# Fitting a minibinder to the phosphomevalonate dehydratase small subunit

The starting design is an 82-residue minibinder that lays its strands and a loop against the small subunit of phosphomevalonate dehydratase from Halobacteria. Everything we say here about structure and binding comes from computed predictions, not measurements.

Target sequence: MSSESSDSAAEGAIDAEPITEGQGRGEVLRSDVPISFYGAVEPDTGEFIEDGHPLEGENIAGKVLVFPRGKGSTVGSYVLYGLANNDCAPAAIVNEETETIVATGAILGEIPCLDSPDADLETLEDGERVAVDADAGTIRRV

Starting binder: GREIVIQAPSGEEEDLLAALREIEDQLSEKAVEIAKEIIRNYAFGDSEYPKEAKLIHDSKKFIAFQWEDGDDTVVLTIEKNN

In silico complex, binder last:
Amino acid sequence: MSSESSDSAAEGAIDAEPITEGQGRGEVLRSDVPISFYGAVEPDTGEFIEDGHPLEGENIAGKVLVFPRGKGSTVGSYVLYGLANNDCAPAAIVNEETETIVATGAILGEIPCLDSPDADLETLEDGERVAVDADAGTIRRV
Amino acid sequence: GREIVIQAPSGEEEDLLAALREIEDQLSEKAVEIAKEIIRNYAFGDSEYPKEAKLIHDSKKFIAFQWEDGDDTVVLTIEKNN
């Protein structure tokens, strides 16, 4: 009997398009609405501070941050870069569609980022741990 | 120094040049010319870019360049048309 099968790799892996490189893992923190990083996230701490946003009061540091897309000011790229410089960036980002604000921030901050997953974002549930491999274009539960 | 980011809603030359115009008052004339050369070369499919510009990212969906403007760092991110 061969025990070298890749059973865990075949179970629930989600394919997605690489936006940046690298690997990251952490608990899923999902927003069903777009994120405007300028104004919504405290760059020194990773605390989500936008009044009324579903993520208000959460901290994104070390999380696999899941959201449909970025929006708002291009200053949001600087917020993401600042988070990385302060060691409080997400461990990875997963979008439905990555626009240049998030792309630039993830590039500068060296944050692993994927988009266009072949499953609905709702299948990634808050609090579950996942590993993002932006080099391979995969998301898997761990 | 600051990081000054040039980004547009698309990788089309017109959009990139408009994005540059929005922030060019923050750049030296030389830094603006480097940005224009990158944008035009990308738009024409020319892979020869200014020597001042470092290619910092090249993936399926995005390409990004970085260069110095005095004590500032300039970053240009282009969404690939594919």

The binder's first strand makes backbone hydrogen bonds from E3 and V5 to target Y78, and from A8 to target T100. Binder F62 nestles between target I19 and the stretch around T100, while the binder's loop lysines, K60 and K61, pair with target E17 and D115. Each trial makes substitutions in the binder, working from the best design so far.

## Trial 1: E3N

Binder E3, on the first strand, lies against target Y78 and Y81. With asparagine there, predicted affinity is essentially unchanged, and we keep E3. N3 still touches target Y78 but loses Y81 and the backbone hydrogen bond. A new hydrogen bond from binder Q7 to target T100 may compensate.

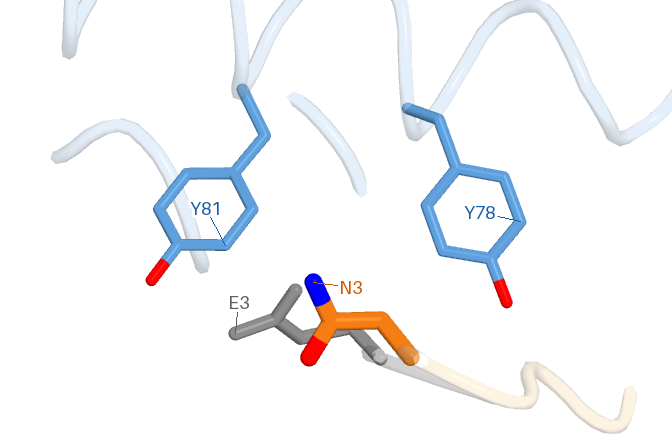
E3N beside target Y78 and Y81, with the old side chain gray, the new one orange and target residues blue. The close-ups each come from a single predicted structure, whose polar contacts are dashed; a bond that most other predictions lack is treated as absent in the text.

## Trial 2: K61L

Binder K61 rests on target I19 and forms a salt bridge with D115. With leucine, predicted affinity decreases sharply. The binder can no longer be placed reliably, so we can only infer the cause: leucine offers the aspartate neither charge nor a hydrogen bond.

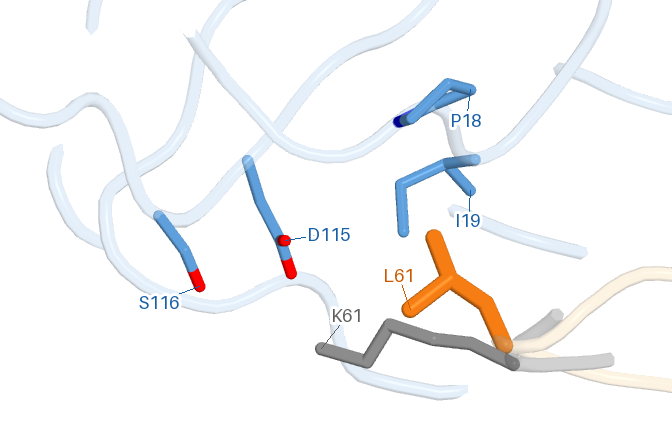
K61L, laid onto the earlier pose, near target I19, D115 and S116.

## Trial 3: H57F and T77H

Binder H57, on the second strand, hydrogen-bonds to the backbone of target I19 and touches T20 and I107. Binder T77, on the fourth, hydrogen-bonds to target T104. Predicted affinity is far lower for this pair, and the binding pose is uncertain. Phenylalanine cannot make histidine's bond, and a ring may crowd threonine's space; either could be responsible.

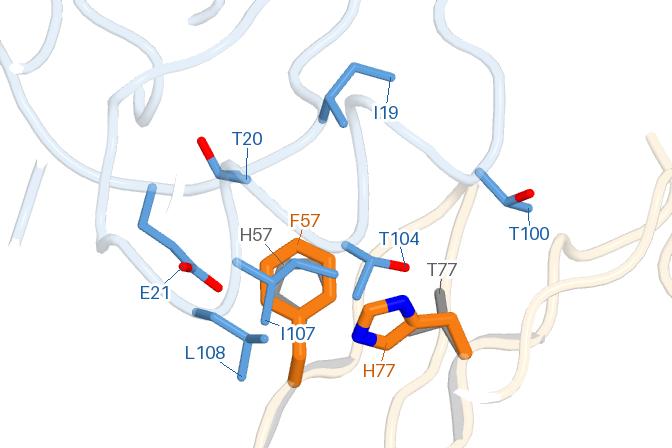
H57F and T77H, laid onto the earlier pose, near target I19, T104 and I107.

## Trial 4: Q7Y

Back on the first strand, binder Q7 hydrogen-bonds to target S77 and T104 and touches T74 and T100. With tyrosine, predicted affinity decreases. The ring contacts target T74, T100 and I101, but both hydrogen bonds disappear. This hydroxyl-rich patch seems to prefer a flexible polar partner.

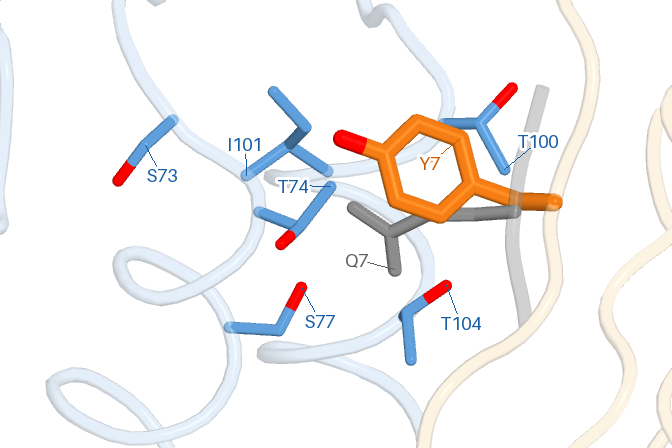
Q7Y among target T74, S77, T100, I101 and T104.

## Trial 5: Q7L, F62N and A64R

Along with the hydrogen-bonding Q7, two residues on the binder's third strand change: F62, which contacts target I19, T98, E99, T100 and A103, and A64, which grazes target I107. Predicted affinity is much lower, and no dependable pose emerges. Lost hydrogen bonds, a missing aromatic ring and a bulky new charge are all plausible causes.

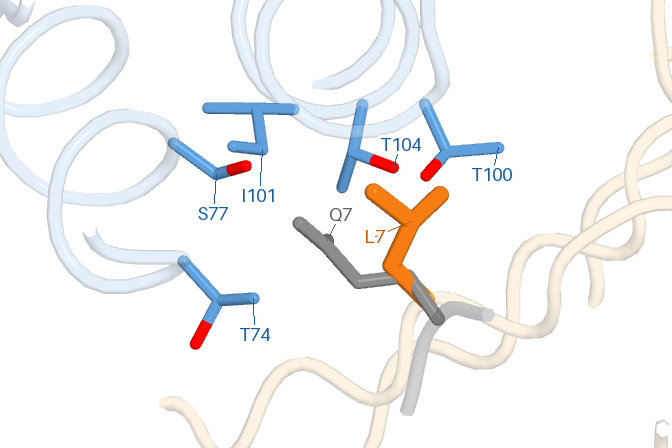
Q7L, laid onto the earlier pose, near target T74, S77 and T104.

## Trial 6: V5L

Binder V5 sits on the first strand against target Y78 and T104. With leucine, predicted affinity increases greatly, and this becomes the best design so far. L5 keeps the same partners and backbone hydrogen bond, while binder E3 gains a hydrogen bond to target Y81. The longer hydrophobic side chain probably fills the space against the target's helices more snugly.

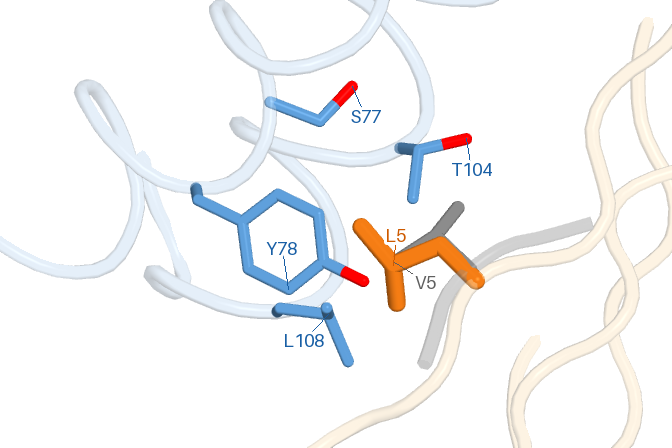
V5L beside target Y78, T104 and L108.

## Trial 7: H57S and E79K

Binder H57 bonds to the backbone of target I19, while binder E79, on the fourth strand, sits near the like charge of target E97. Predicted affinity is higher with these substitutions, and we carry both forward.

K79 now forms a salt bridge with target E97. Binder S57 and I56 touch target I107, although binder positions 57 and 59 lose their hydrogen bonds to target I19. Turning repulsion into attraction is the likeliest explanation, but neither substitution is tested alone.

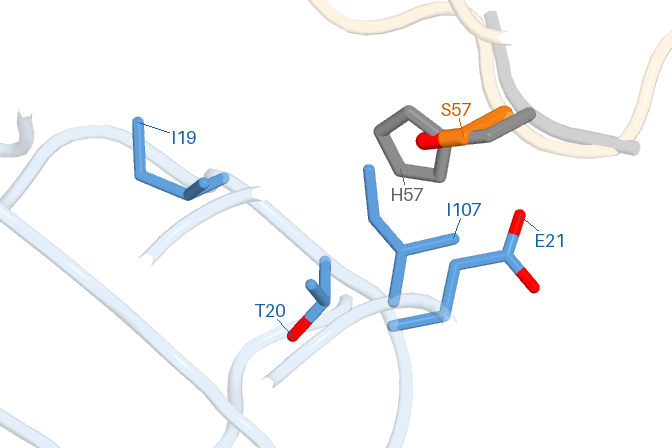
H57S near target I19, T20 and I107.

## Trial 8: S59M, K60Y and K61N

In the binder's loop, S59 touches target I19, K60 pairs with target E17, and K61 bonds to target D115 and S116. When all three change, predicted affinity decreases. M59 spreads along target P18 through E21, Y60 makes only glancing contact, and N61 hydrogen-bonds to target D115. The added packing apparently cannot replace the lost salt bridges.

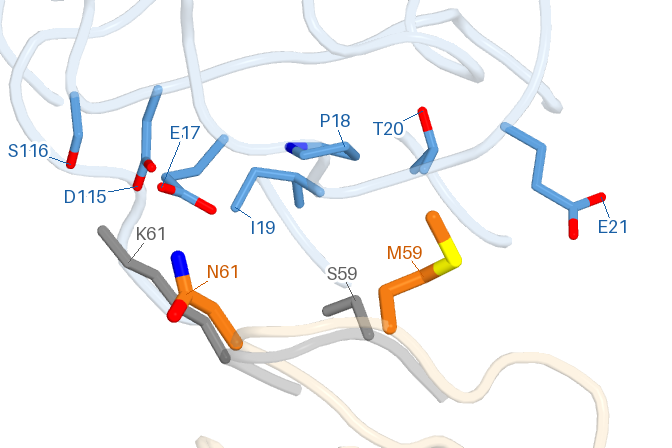
K61N and S59M near target P18, I19, T20 and D115.

## Trial 9: K61N

Now binder K61, the partner of target D115 and S116, changes alone. Predicted affinity is again lower. Asparagine only brushes target I19 and D115, which suggests that lysine's reach and charge matter even with the neighboring residues intact.

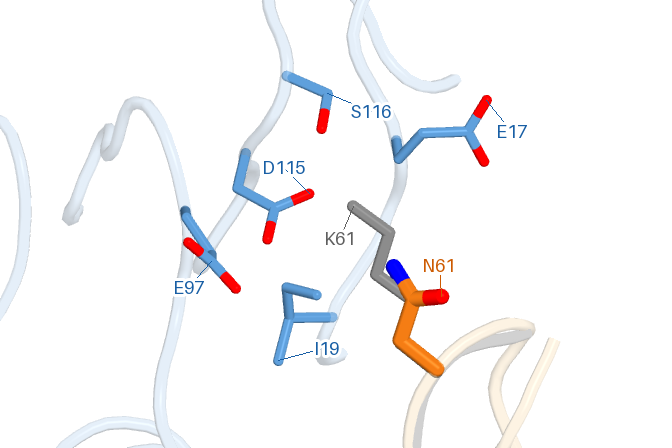
K61N near target I19, D115 and S116.

## Trial 10: K60N and F62N

Binder K60 pairs with target E17, and binder F62 fills the space between target I19 and A103. With asparagine at both, predicted affinity decreases steeply. Each retains only faint contact, and binder E3 loses its hydrogen bond to target Y81. A small amide is probably a poor replacement for the ring, though the lost salt bridge may also contribute.

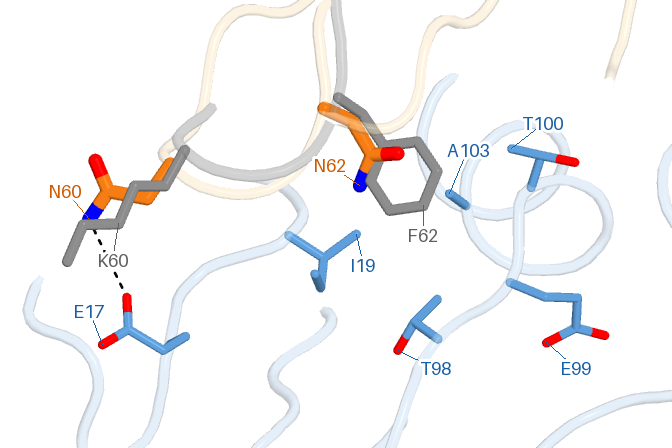
F62N and K60N near target E17, I19, T100 and A103.

## Trial 11: K60Q and T77K

Binder K60, the partner of target E17, changes together with binder T77, which touches target T100 and hydrogen-bonds to T104. The result is a far lower predicted affinity, with no trustworthy placement. Lysine may be too long to fit against the target helix, but we cannot separate that from removing the loop's charge.

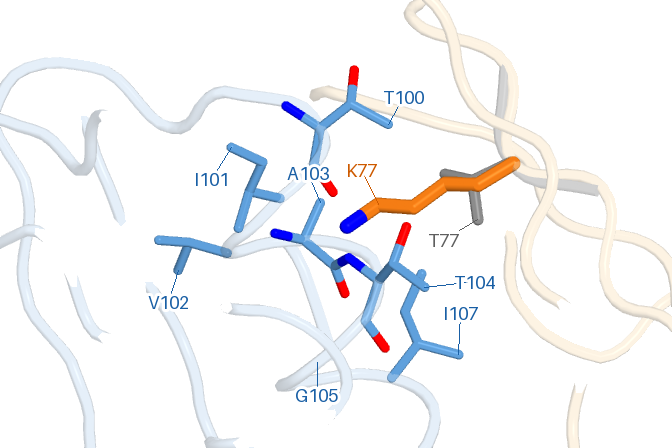
T77K, laid onto the earlier pose, against target T100, A103 and T104.

## Trial 12: K61H

Besides bonding to target D115 and S116, binder K61 lies along target E17 and I19. Predicted affinity decreases with histidine, which keeps only the I19 contact. Shorter and mostly uncharged, it seems unable to engage the aspartate.

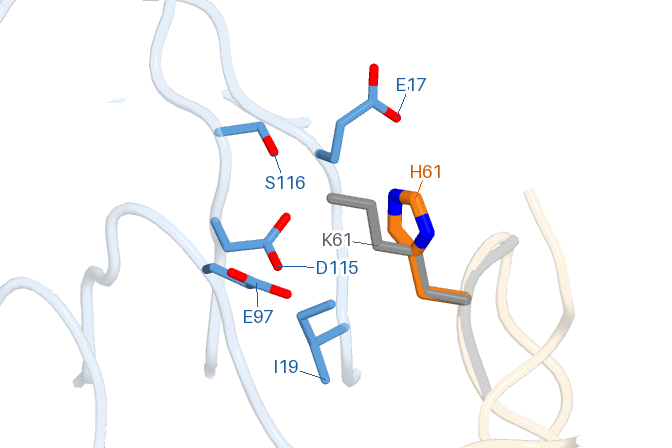
K61H near target E17, I19, D115 and S116.

## Trial 13: Q7H, K61R and V75A

Binder Q7 bonds to target T74, S77 and T104, binder K61 pairs with target D115, and binder V75, on the fourth strand, touches target L108. For this combination, predicted affinity is lower.

Yet H7 hydrogen-bonds to target S77 and T100, R61 keeps the salt bridge, and A75 still reaches target L108. Some contacts go, including binder E3's bond to target Y81, but others appear, so the contacts give no clear explanation.

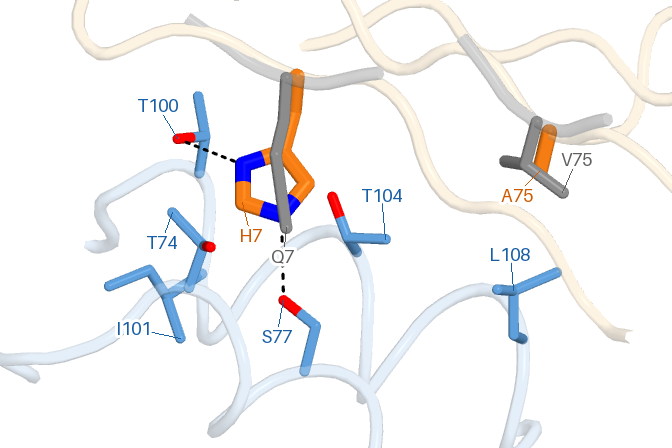
Q7H and V75A near target S77, T100, T104 and L108.

## Trial 14: Q7Y and K79D

Binder Q7 sits among the target's hydroxyls, and binder K79 pairs with target E97. Here predicted affinity decreases greatly. Y7 keeps hydrogen bonds to target T74 and S77, but D79 loses the salt bridge, and binder A8 loses its backbone bond to target T100. Returning an acid to this spot probably compounds the cost of tyrosine seen earlier.

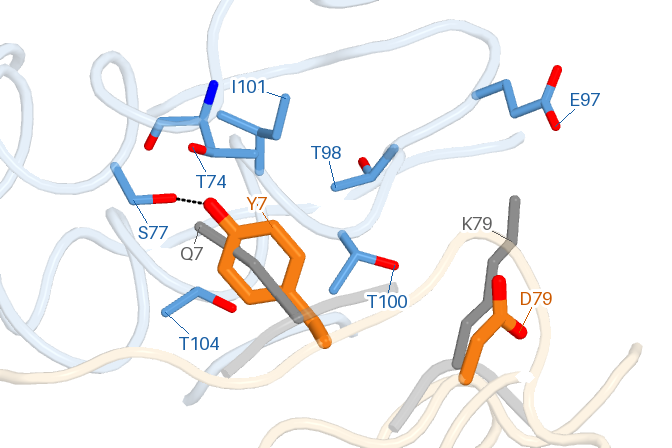
Q7Y and K79D near target T74, S77, E97 and T100.

## Trial 15: L5I and Q7E

In the best design so far, binder L5 touches target Y78, T104 and L108, next to binder Q7's hydrogen bonds. After both substitutions, predicted affinity stays about level, so neither is kept. I5 preserves the packing, and E7 bonds to target T74, S77 and T104. Each seems to do its predecessor's job.

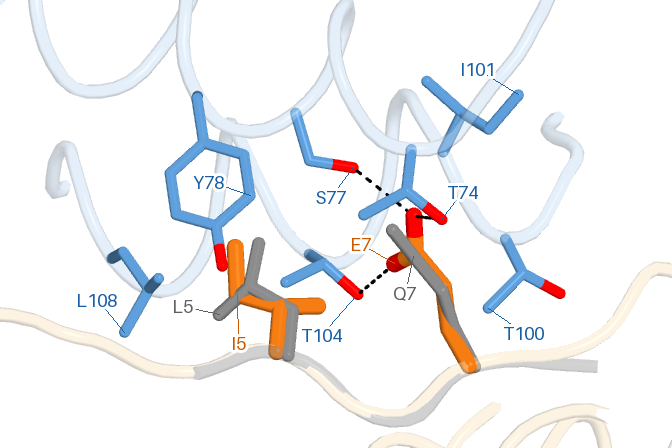
Q7E and L5I among target T74, S77, Y78, T104 and L108.

## Trial 16: E3L, K60M and K61I

Binder E3 hydrogen-bonds to target Y81, and the loop lysines pair with target E17 and D115. With all three hydrophobic, predicted affinity is much lower, and the binder's position is unresolved. Earlier loop variants point toward the lost positive charges as the cause.

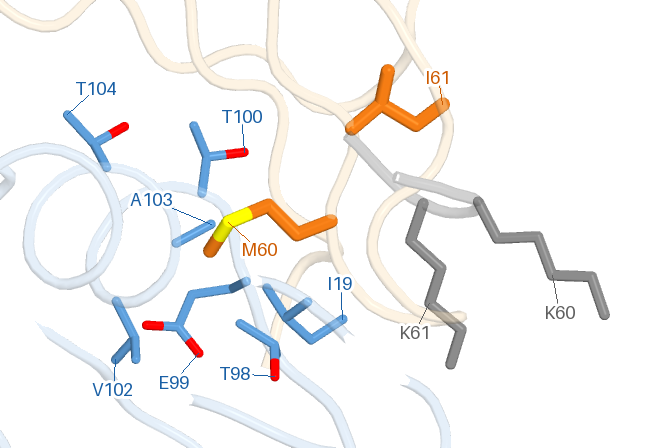
K61I and K60M, laid onto the earlier pose, with target I19, E99 and T100.

## Trial 17: E3L, L16M and L55I

Binder E3 contacts target Y78 and Y81, whereas L16, in the binder's first helix, and L55, on its second strand, have no consistent target contact. Predicted affinity increases, and we keep all three substitutions.

L3 retains the backbone hydrogen bond and lies against both tyrosines, while M16 and I55 stay off the interface. Binder K79 gains a bond to the backbone of target T98, though binder Q7 loses its bond to target T104, and binder V75 leaves target L108. Leucine plausibly suits the aromatic patch, but the other two substitutions could help through the fold.

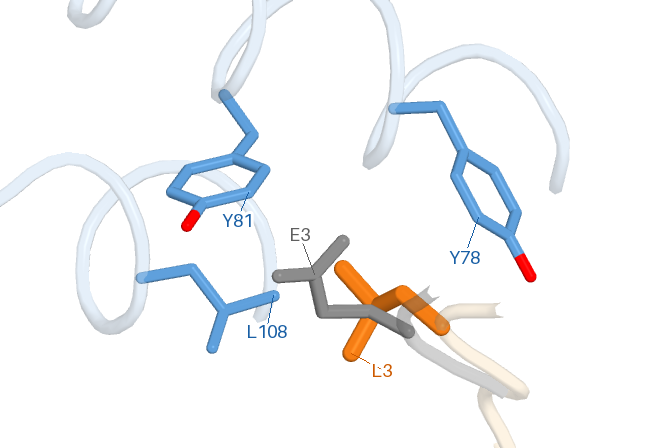
E3L beside target Y78, Y81 and L108.

## What this target wants

The best design overall carries E3L, V5L, L16M, L55I, H57S and E79K. Its interface is confidently modelled, and its predicted affinity is far higher than the starting design's.

Final binder: GRLILIQAPSGEEEDMLAALREIEDQLSEKAVEIAKEIIRNYAFGDSEYPKEAKIISDSKKFIAFQWEDGDDTVVLTIKKNN

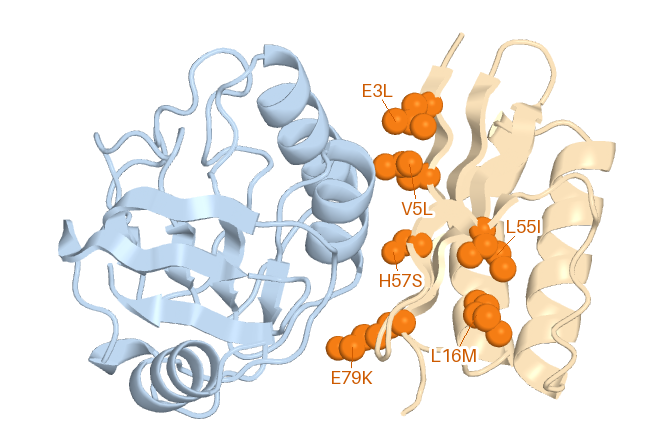
The final complex, with the target pale blue, the binder pale orange and side chains that differ from the start as orange spheres.

On the binder's first strand, the predictions favor leucine-sized hydrophobic side chains at positions 3 and 5, against target Y78, Y81 and L108, with the clearest evidence at 5. Position 7 does best with a flexible hydrogen-bonding residue such as glutamine. Facing the target's acids, they favor lysine at binder 61 for D115 and at 79 for E97. From combined substitutions only, they also support keeping the binder's aromatic F62, compact T77 and charged K60.

The predictions argue against neutral residues at 61, rings at 7 and, less certainly, bulk at 77 or an acid at 79. In these models, the target rewards hydrophobic packing against its tyrosines, polar partners for its hydroxyls, and positive charges that can reach its acids.